# Predicted effects of binder mutations against L-dopachrome isomerase

The target is bacterial L-dopachrome isomerase.

Target sequence: MPYLKIQTNLPLTKKAERNVLKNASALVAAELEKPEEFVMVAIQPDTPMLFSGSDDPVAFLELKSVGLPGRKTKRLSQALCALIKDHLGVPEERVYVKFIDVNRGMWGWKGGTF

Starting binder sequence: SLLDVTDEEAEKFIEEFAKLVERDMKKAKKIIREKGEGAEVAKLTLKMYKRFMRLYRRYKRNGEDPREFYRFIFYKYV

Folding the sequences together gives this model.
Amino acid sequence: MPYLKIQTNLPLTKKAERNVLKNASALVAAELEKPEEFVMVAIQPDTPMLFSGSDDPVAFLELKSVGLPGRKTKRLSQALCALIKDHLGVPEERVYVKFIDVNRGMWGWKGGTF
Amino acid sequence: SLLDVTDEEAEKFIEEFAKLVERDMKKAKKIIREKGEGAEVAKLTLKMYKRFMRLYRRYKRNGEDPREFYRFIFYKYV
């Protein structure tokens, strides 16, 4: 059950938003080895943000999942940063990615928990 | 817990999940064949689905416990 949230200070067209969401959803599914049907992705463009005191292009990503092993986070960071650079043009040094491995009892779905 | 299911509920979910995998394998194969955007990601997805389908065929062939296979699917793929 992965959830990826993408925040950026960049304005995006609706087409650019759809493209990033589509590619991010497929990427997360493949890298976590989970069917894409269980992947949720959200994007929040036009967000006031500073990094290093600068409002140059920046992005913050948060990936939460039940079953997010630490051994995968290096590859996920590389893949997600590349995706953001390729689709949004944000330099990789201005992209943060936070990973949260969620305990099953803390994740709800269909009125239950895992 | 979503893991507390009857044999019938587990069997139903397993069959629905296998249909979802087969459908998504067809989509992944098409993306790869057409060499479109996301073909490399689709190759990874297809590898995972082939691995699942091997386990699913074993489950069916060996008459494995449906609740145990259901819990495995949830642990690994959900």

Every structure described here is a computed model, and each gain or loss reflects a predicted interface ranking, not a measured affinity.

## M48H and F74W

The first candidate carries two mutations in the starting design, which serves as the current lead. M48, on the binder's second helix, lies against target E33 and K34. F74, on the third helix, packs against target W109 and F114. M48H exchanges a flexible, greasy side chain for a smaller polar ring; F74W enlarges an aromatic one.

No clear change in affinity is predicted, and the lead stays as it is. The model places neither new side chain with confidence, so the contacts offer no explanation for the result.

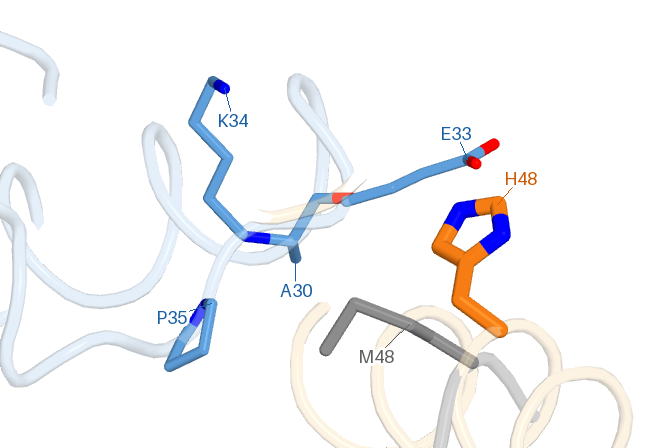
Close-up of M48H, with the old side chain in gray, the new one in orange and target residues A30, E33, K34 and P35 in blue. These views use one predicted model apiece and draw its polar contacts as dashes; the discussion ignores those that don't recur across predictions.

## L2F and R51L

L2 sits in the binder's N-terminal loop, packed among target W109, G112, T113 and F114, and its backbone pairs with that of T113. R51, on helix 2, forms a salt bridge with target E33. L2F adds an aromatic ring, while R51L removes a positive charge.

Predicted affinity is essentially unchanged, so this candidate is not carried forward. F2 covers the same four target residues, but the backbone pairing with T113 is absent. L51 has no lasting contact with the target, and binder F74 loses its contact with W109. The preserved packing of residue 2 may help offset these losses, though the paired mutations cannot be separated.

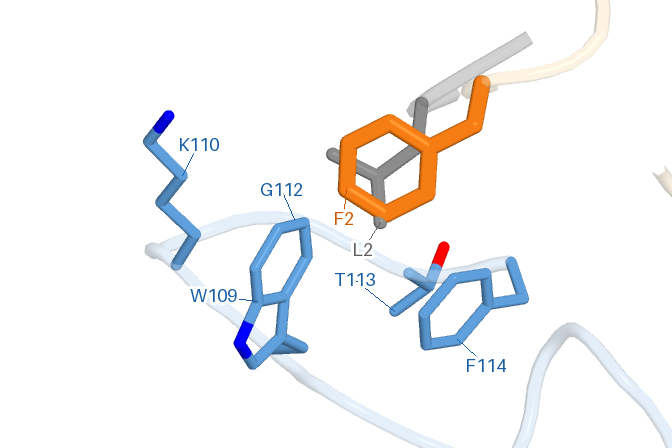
Close-up of L2F beside target residues W109, K110, G112, T113 and F114.

## L3A and V41Y

L3, in the N-terminal loop, only grazes target F114. V41, on helix 2, packs against target A26 and L27. L3A trims a side chain; V41Y replaces a small aliphatic group with a large aromatic one.

The pair brings a predicted gain and becomes the current lead. Y41 keeps A26 and L27 and extends the contact to A30, whereas A3 has no stable target contact. The larger aromatic surface at position 41 probably suits this nonpolar patch, but the share due to each mutation is unknown.

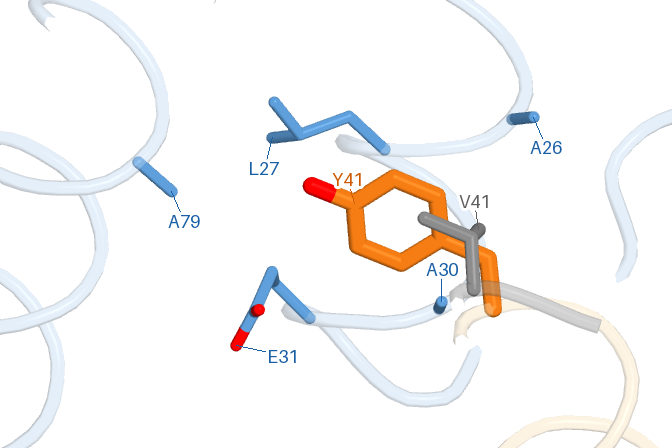
Close-up of V41Y with target residues A26, L27, A30, E31 and A79.

## G38L

G38 lies in the loop before helix 2 and, having no side chain, makes no stable contact with the target. G38L is the only mutation in this candidate.

It is expected to enhance affinity, and it joins L3A and V41Y in the current lead. L38 now packs against target K22, N23 and A26. Elsewhere, the backbone of binder K76 gains a hydrogen bond to target K34. The likely benefit is added hydrophobic surface where glycine offered none.

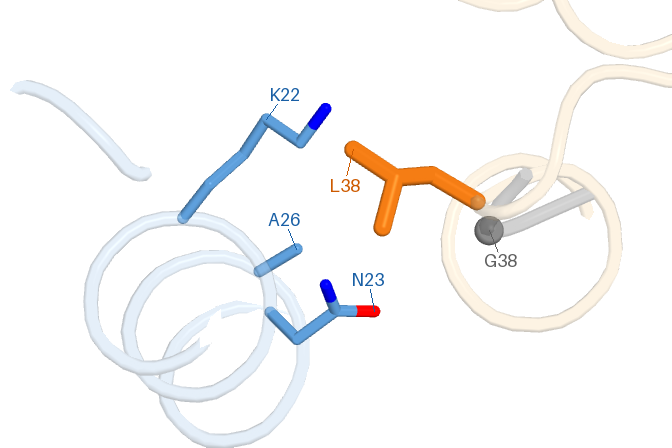
Close-up of G38L with target residues K22, N23 and A26.

## D24N

D24, on helix 1, sits near target E37, placing two negative charges close together. D24N removes the binder's charge while keeping a side chain of similar size.

Predicted affinity falls sharply, and the mutation is dropped. N24 does form a hydrogen bond to target E37, and the like-charge contact is gone. The K76 backbone hydrogen bond to target K34 also disappears, but that alone does not account for so large a loss. The local contacts would suggest a milder result, and the cause remains unclear.

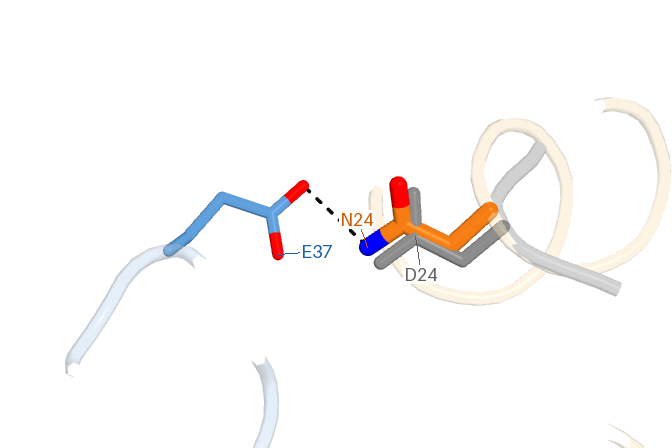
Close-up of D24N with target residue E37.

## F17W and Y75P

F17, on helix 1, packs against target P35 and F38. Y75, on helix 3, rests on target R104. F17W introduces a larger aromatic side chain, and Y75P places proline within a helix.

The result is a large predicted loss, leaving the current lead in place. Neither replacement is positioned confidently. Proline commonly disrupts helices, which may contribute, but this candidate does not show how much of the loss belongs to either mutation.

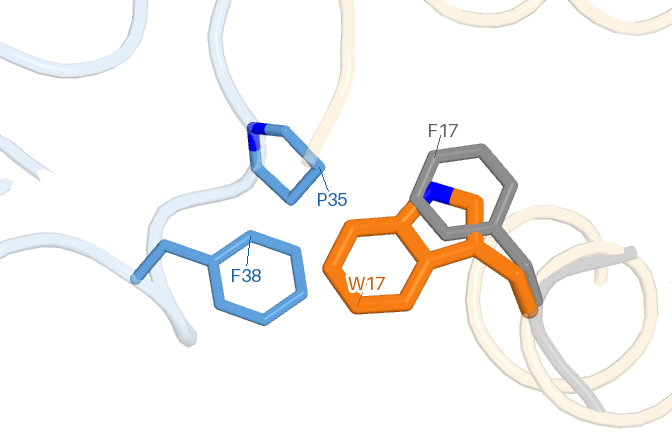
Close-up of F17W laid onto the earlier design's pose, with target residues P35 and F38.

## F17V and Y49M

Here F17 is again the residue touching target P35 and F38, while Y49, on helix 2, also packs against P35. F17V shortens the first side chain and removes its ring; Y49M replaces the second ring with a flexible chain.

This candidate is expected to reduce affinity greatly and is not retained. The model gives no reliable placement for V17 or M49. Loss of aromatic surface around P35 is a plausible reason, although the two positions change together.

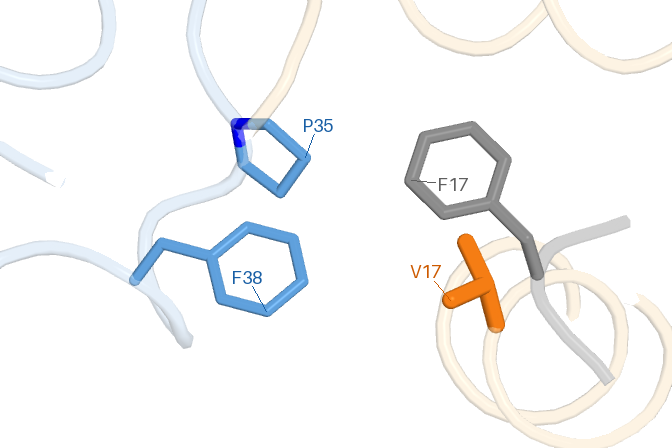
Close-up of F17V with target residues P35 and F38.

## L20F and Y49E

L20, on helix 1, packs against target P35 and E37. Y49 approaches P35 from helix 2. L20F adds a rigid ring, and Y49E substitutes a negative charge for an aromatic side chain.

A large predicted loss follows, so neither mutation enters the lead. F20 retains E37 but not P35, and E49 makes no stable target contact. Binder M48 gains contact with P35, while the K76 backbone hydrogen bond to target K34 is lost. A charged side chain is probably a poor substitute for tyrosine beside proline, but L20F may also contribute.

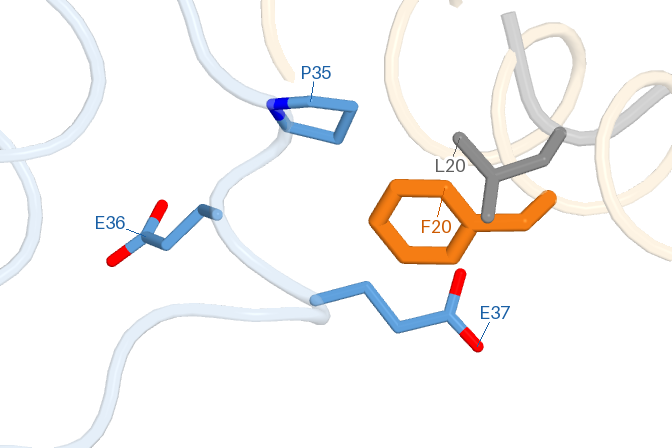
Close-up of L20F with target residues P35, E36 and E37.

## L20F and L38F

L20 still packs against target P35 and E37 in the current lead, and L38 covers K22, N23 and A26. This candidate replaces both leucines with phenylalanine.

Predicted affinity again drops by a large margin, and both leucines stay. The two new rings touch the same target residues as the side chains they replace. Binder E37, however, loses its hydrogen bond to target N23. The added bulk may be difficult to accommodate, but the listed contacts neither prove this nor identify the more harmful mutation.

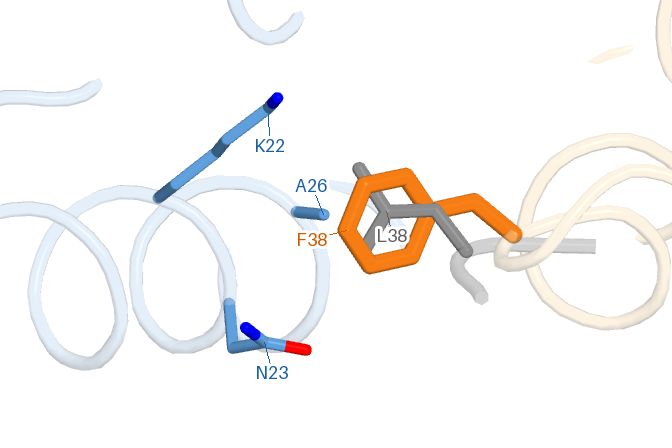
Close-up of L38F with target residues K22, N23 and A26.

## A18V and L20M

A18, on helix 1, has no stable contact with the target. Its neighbor L20 packs against target P35 and E37. A18V adds a little bulk, while L20M provides a longer, more flexible nonpolar side chain.

Together they give a predicted gain and are carried forward. M20 keeps P35 and E37 and adds contact with target F38; V18 still does not touch the target steadily. Methionine's flexibility may let it cover this surface more fully, though A18V could also contribute to the result.

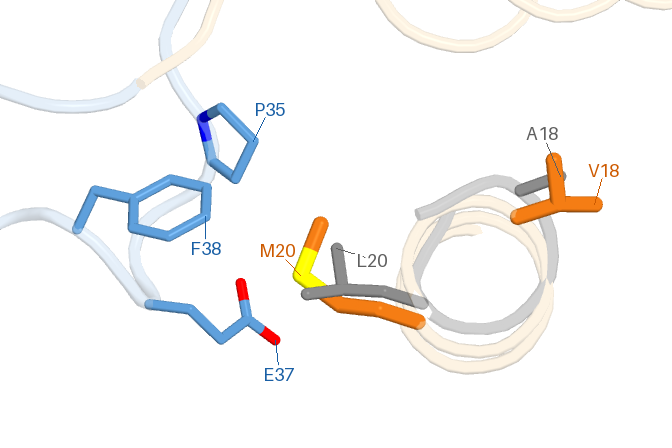
Close-up of L20M and A18V with target residues P35, E37 and F38.

## K35G and K76R

K35 lies in the loop between helices 1 and 2, away from stable target contact. K76, on helix 3, forms a backbone hydrogen bond to target K34. K35G removes a charged side chain, and K76R exchanges one positive charge for another.

The candidate ranks level with the current lead, which is kept. R76 retains the backbone hydrogen bond and adds a salt bridge to target E33, along with a side-chain hydrogen bond to that residue's backbone. Meanwhile, binder L38 loses contact with target A26. These changes may offset one another.

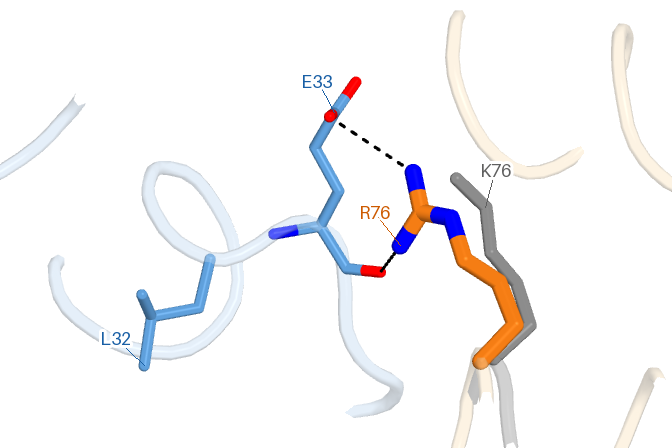
Close-up of K76R with target residues L32 and E33.

## L44K

L44, on helix 2, packs against target A30. L44K introduces a long, positively charged side chain as a single mutation.

No meaningful change is predicted, and leucine remains in the lead. K44 still packs against A30 and forms a salt bridge with target E31, but it also sits near the positive charge of target R75. Attraction to one neighbor and repulsion from the other may roughly cancel.

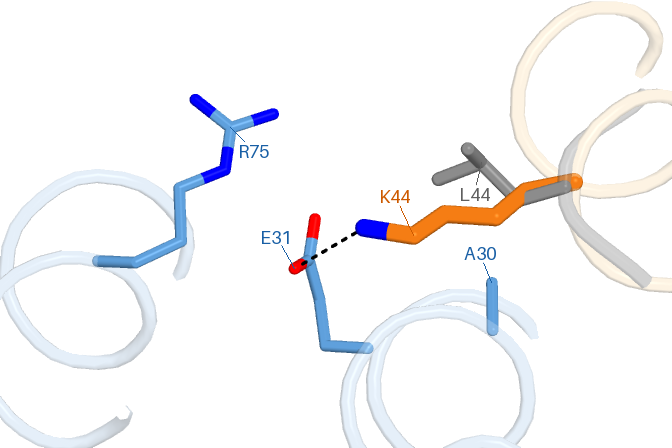
Close-up of L44K with target residues A30, E31 and R75.

## S1A and Y49W

S1, at the N-terminus, lightly touches target T113 and F114. Y49 packs against target P35. S1A removes a hydroxyl group, while Y49W installs a larger aromatic ring.

This combination carries a large predicted loss and is set aside. A1 keeps the light contacts, and W49 still packs against P35. New salt bridges even link binder R23 to target E37 and binder K27 to target E36. Against these, L2 loses G112 and M48 loses K34. Tryptophan's extra size may be unfavorable, but the contacts do not settle the matter.

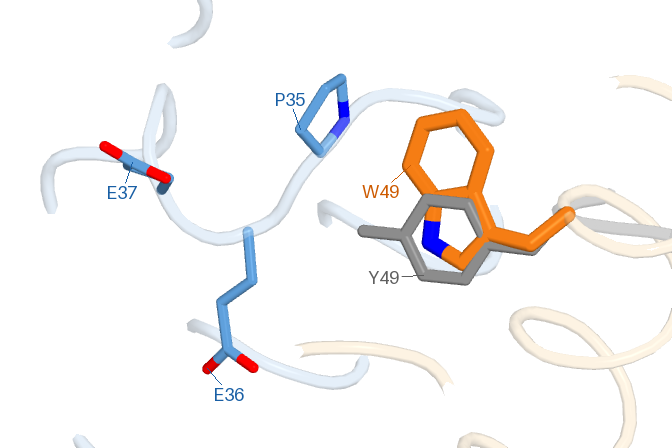
Close-up of Y49W with target residues P35, E36 and E37.

## Y75W and Y77I

Both mutations lie on helix 3. Y75 packs against target R104, and Y77 packs against target P35. Y75W enlarges one aromatic side chain; Y77I replaces the other with an aliphatic one.

Predicted affinity falls by a large amount, and both tyrosines are retained. W75 still covers R104. I77 still meets P35, and its backbone gains a hydrogen bond to target K34 as the one from K76 disappears. With contact so largely preserved, the list does not explain the loss.

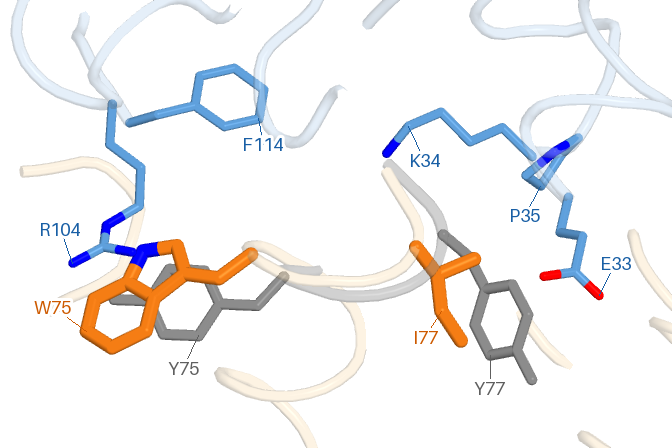
Close-up of Y77I and Y75W with target residues E33, K34, P35, R104 and F114.

## M20N

M20, on helix 1, packs against target P35, E37 and F38. M20N alone replaces this flexible nonpolar side chain with a shorter polar one.

The mutation is expected to reduce affinity, a plain loss rather than a large one, and M20 stays. N20 forms a hydrogen bond to target E37 and still packs against it, but contact with P35 and F38 is gone. The new polar interaction probably does not compensate for the lost nonpolar coverage.

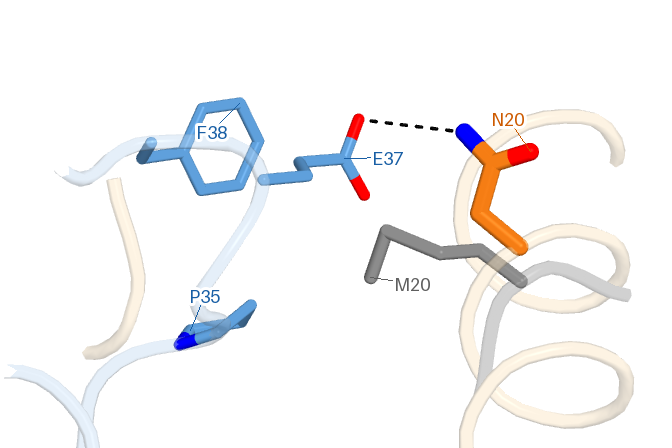
Close-up of M20N with target residues P35, E37 and F38.

## L44E and Y49G

L44 packs against target A30, and Y49 against target P35. L44E introduces a negative charge, while Y49G removes an entire aromatic side chain.

A large predicted loss results, and the lead is unchanged. E44 only grazes A30, and G49 makes no stable target contact. Binder L2 also loses G112, and F74 loses W109. Loss of the tyrosine ring is a likely contributor, but the effect of L44E cannot be isolated.

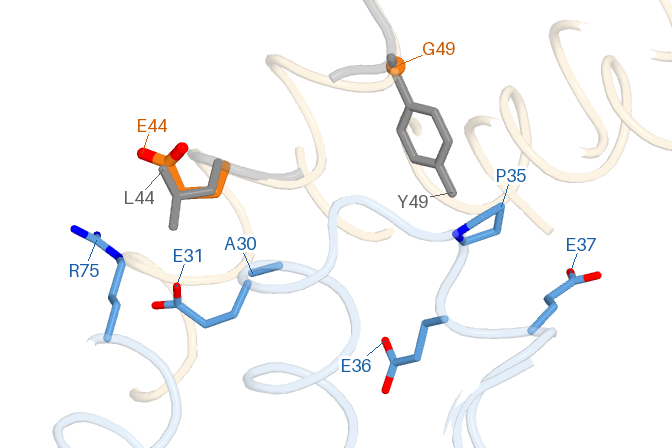
Close-up of L44E and Y49G with target residues A30, E31, P35, E36, E37 and R75.

## F17W and R51Y

F17 packs against target P35 and F38, while R51 forms a salt bridge with target E33. F17W enlarges the aromatic side chain, and R51Y replaces a positive charge with a neutral ring.

The prediction is a large loss in affinity, so neither mutation is adopted. W17 keeps both target contacts, but Y51 has no stable one. F74 also loses W109, and Y77 loses P35. Tryptophan's added bulk may disturb the surrounding packing, although R51Y changes at the same time.

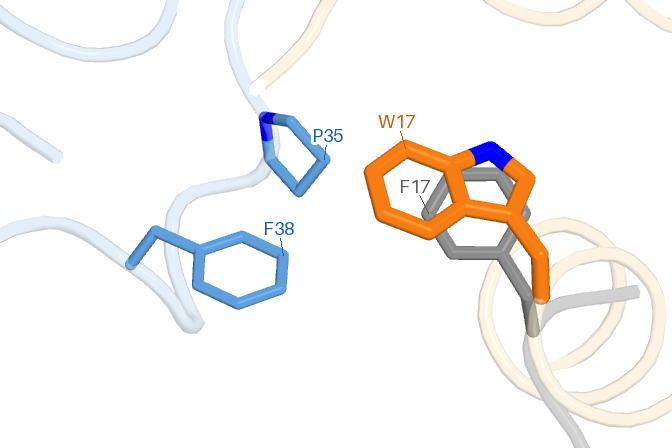
Close-up of F17W with target residues P35 and F38.

## M48D

M48 packs against target E33 and K34 from helix 2. M48D, a single mutation, replaces its nonpolar side chain with a short, negatively charged one.

Predicted affinity falls steeply, and M48 is kept. D48 lies near target E33, so like-charge repulsion is a probable cause. Binder K76 gains a salt bridge with E33, but L2 loses G112, Y49 loses P35 and F74 loses W109.

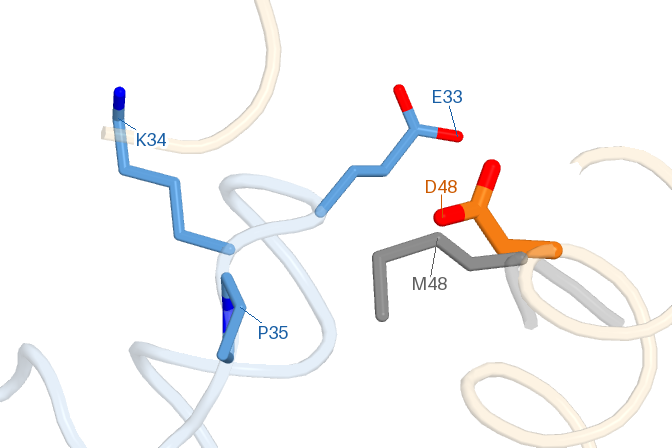
Close-up of M48D with target residues E33, K34 and P35.

## The final design

The overall best design is the lead established by A18V and L20M, which also contains L3A, G38L and V41Y. Relative to the starting design, it shows a large predicted gain.

Final binder sequence: SLADVTDEEAEKFIEEFVKMVERDMKKAKKIIREKGELAEYAKLTLKMYKRFMRLYRRYKRNGEDPREFYRFIFYKYV

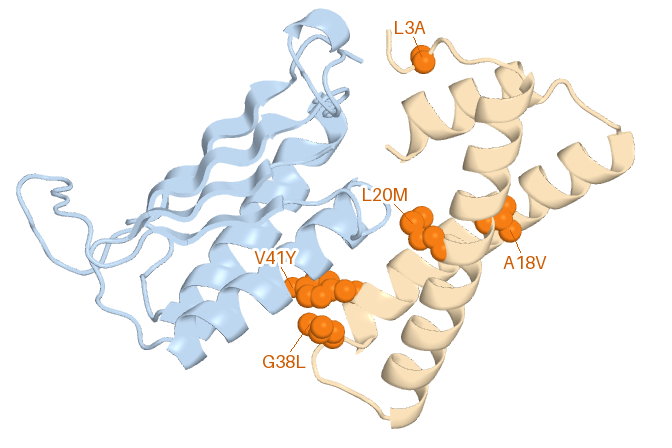
The whole final complex, with the target in pale blue, the binder in pale orange and the side chains that differ from the start shown as orange spheres.

## What this target wants from a binder

The predictions favor a nonpolar, partly aromatic surface around target P35 and F38. Binder F17, M20, Y49 and Y77 carry much of this region. Every candidate that changes F17, Y49 or Y77 shows a large predicted loss, but always alongside another mutation, so keeping these residues is a cautious choice rather than a proven requirement. At position 20, flexible methionine is favored; asparagine alone is worse, and phenylalanine appears only in losing pairs.

Along target K22, N23, A26, L27 and A30, the predictions favor leucine at binder position 38 and support tyrosine at 41, although V41Y is tested only with L3A. Position 44 accepts leucine or lysine about equally. Glutamate there is doubtful, having been tested only with Y49G.

Near target E33, a negative charge at position 48 is best avoided. The salt bridge from R51 appears less decisive: its loss in the L2F and R51L pair brings no clear change. D24 is worth keeping despite its closeness to target E37, since D24N alone is strongly disfavored for reasons the contacts do not reveal.

At the edges, L2 and F74 cover the target's C-terminal loop, and Y75 covers R104. Changes at Y75 occur only in losing pairs, while L2F and F74W each appear in pairs with no clear effect. Overall, the predictions favor filling empty nonpolar space and preserving the packing around P35; a new hydrogen bond or salt bridge does not by itself ensure a gain.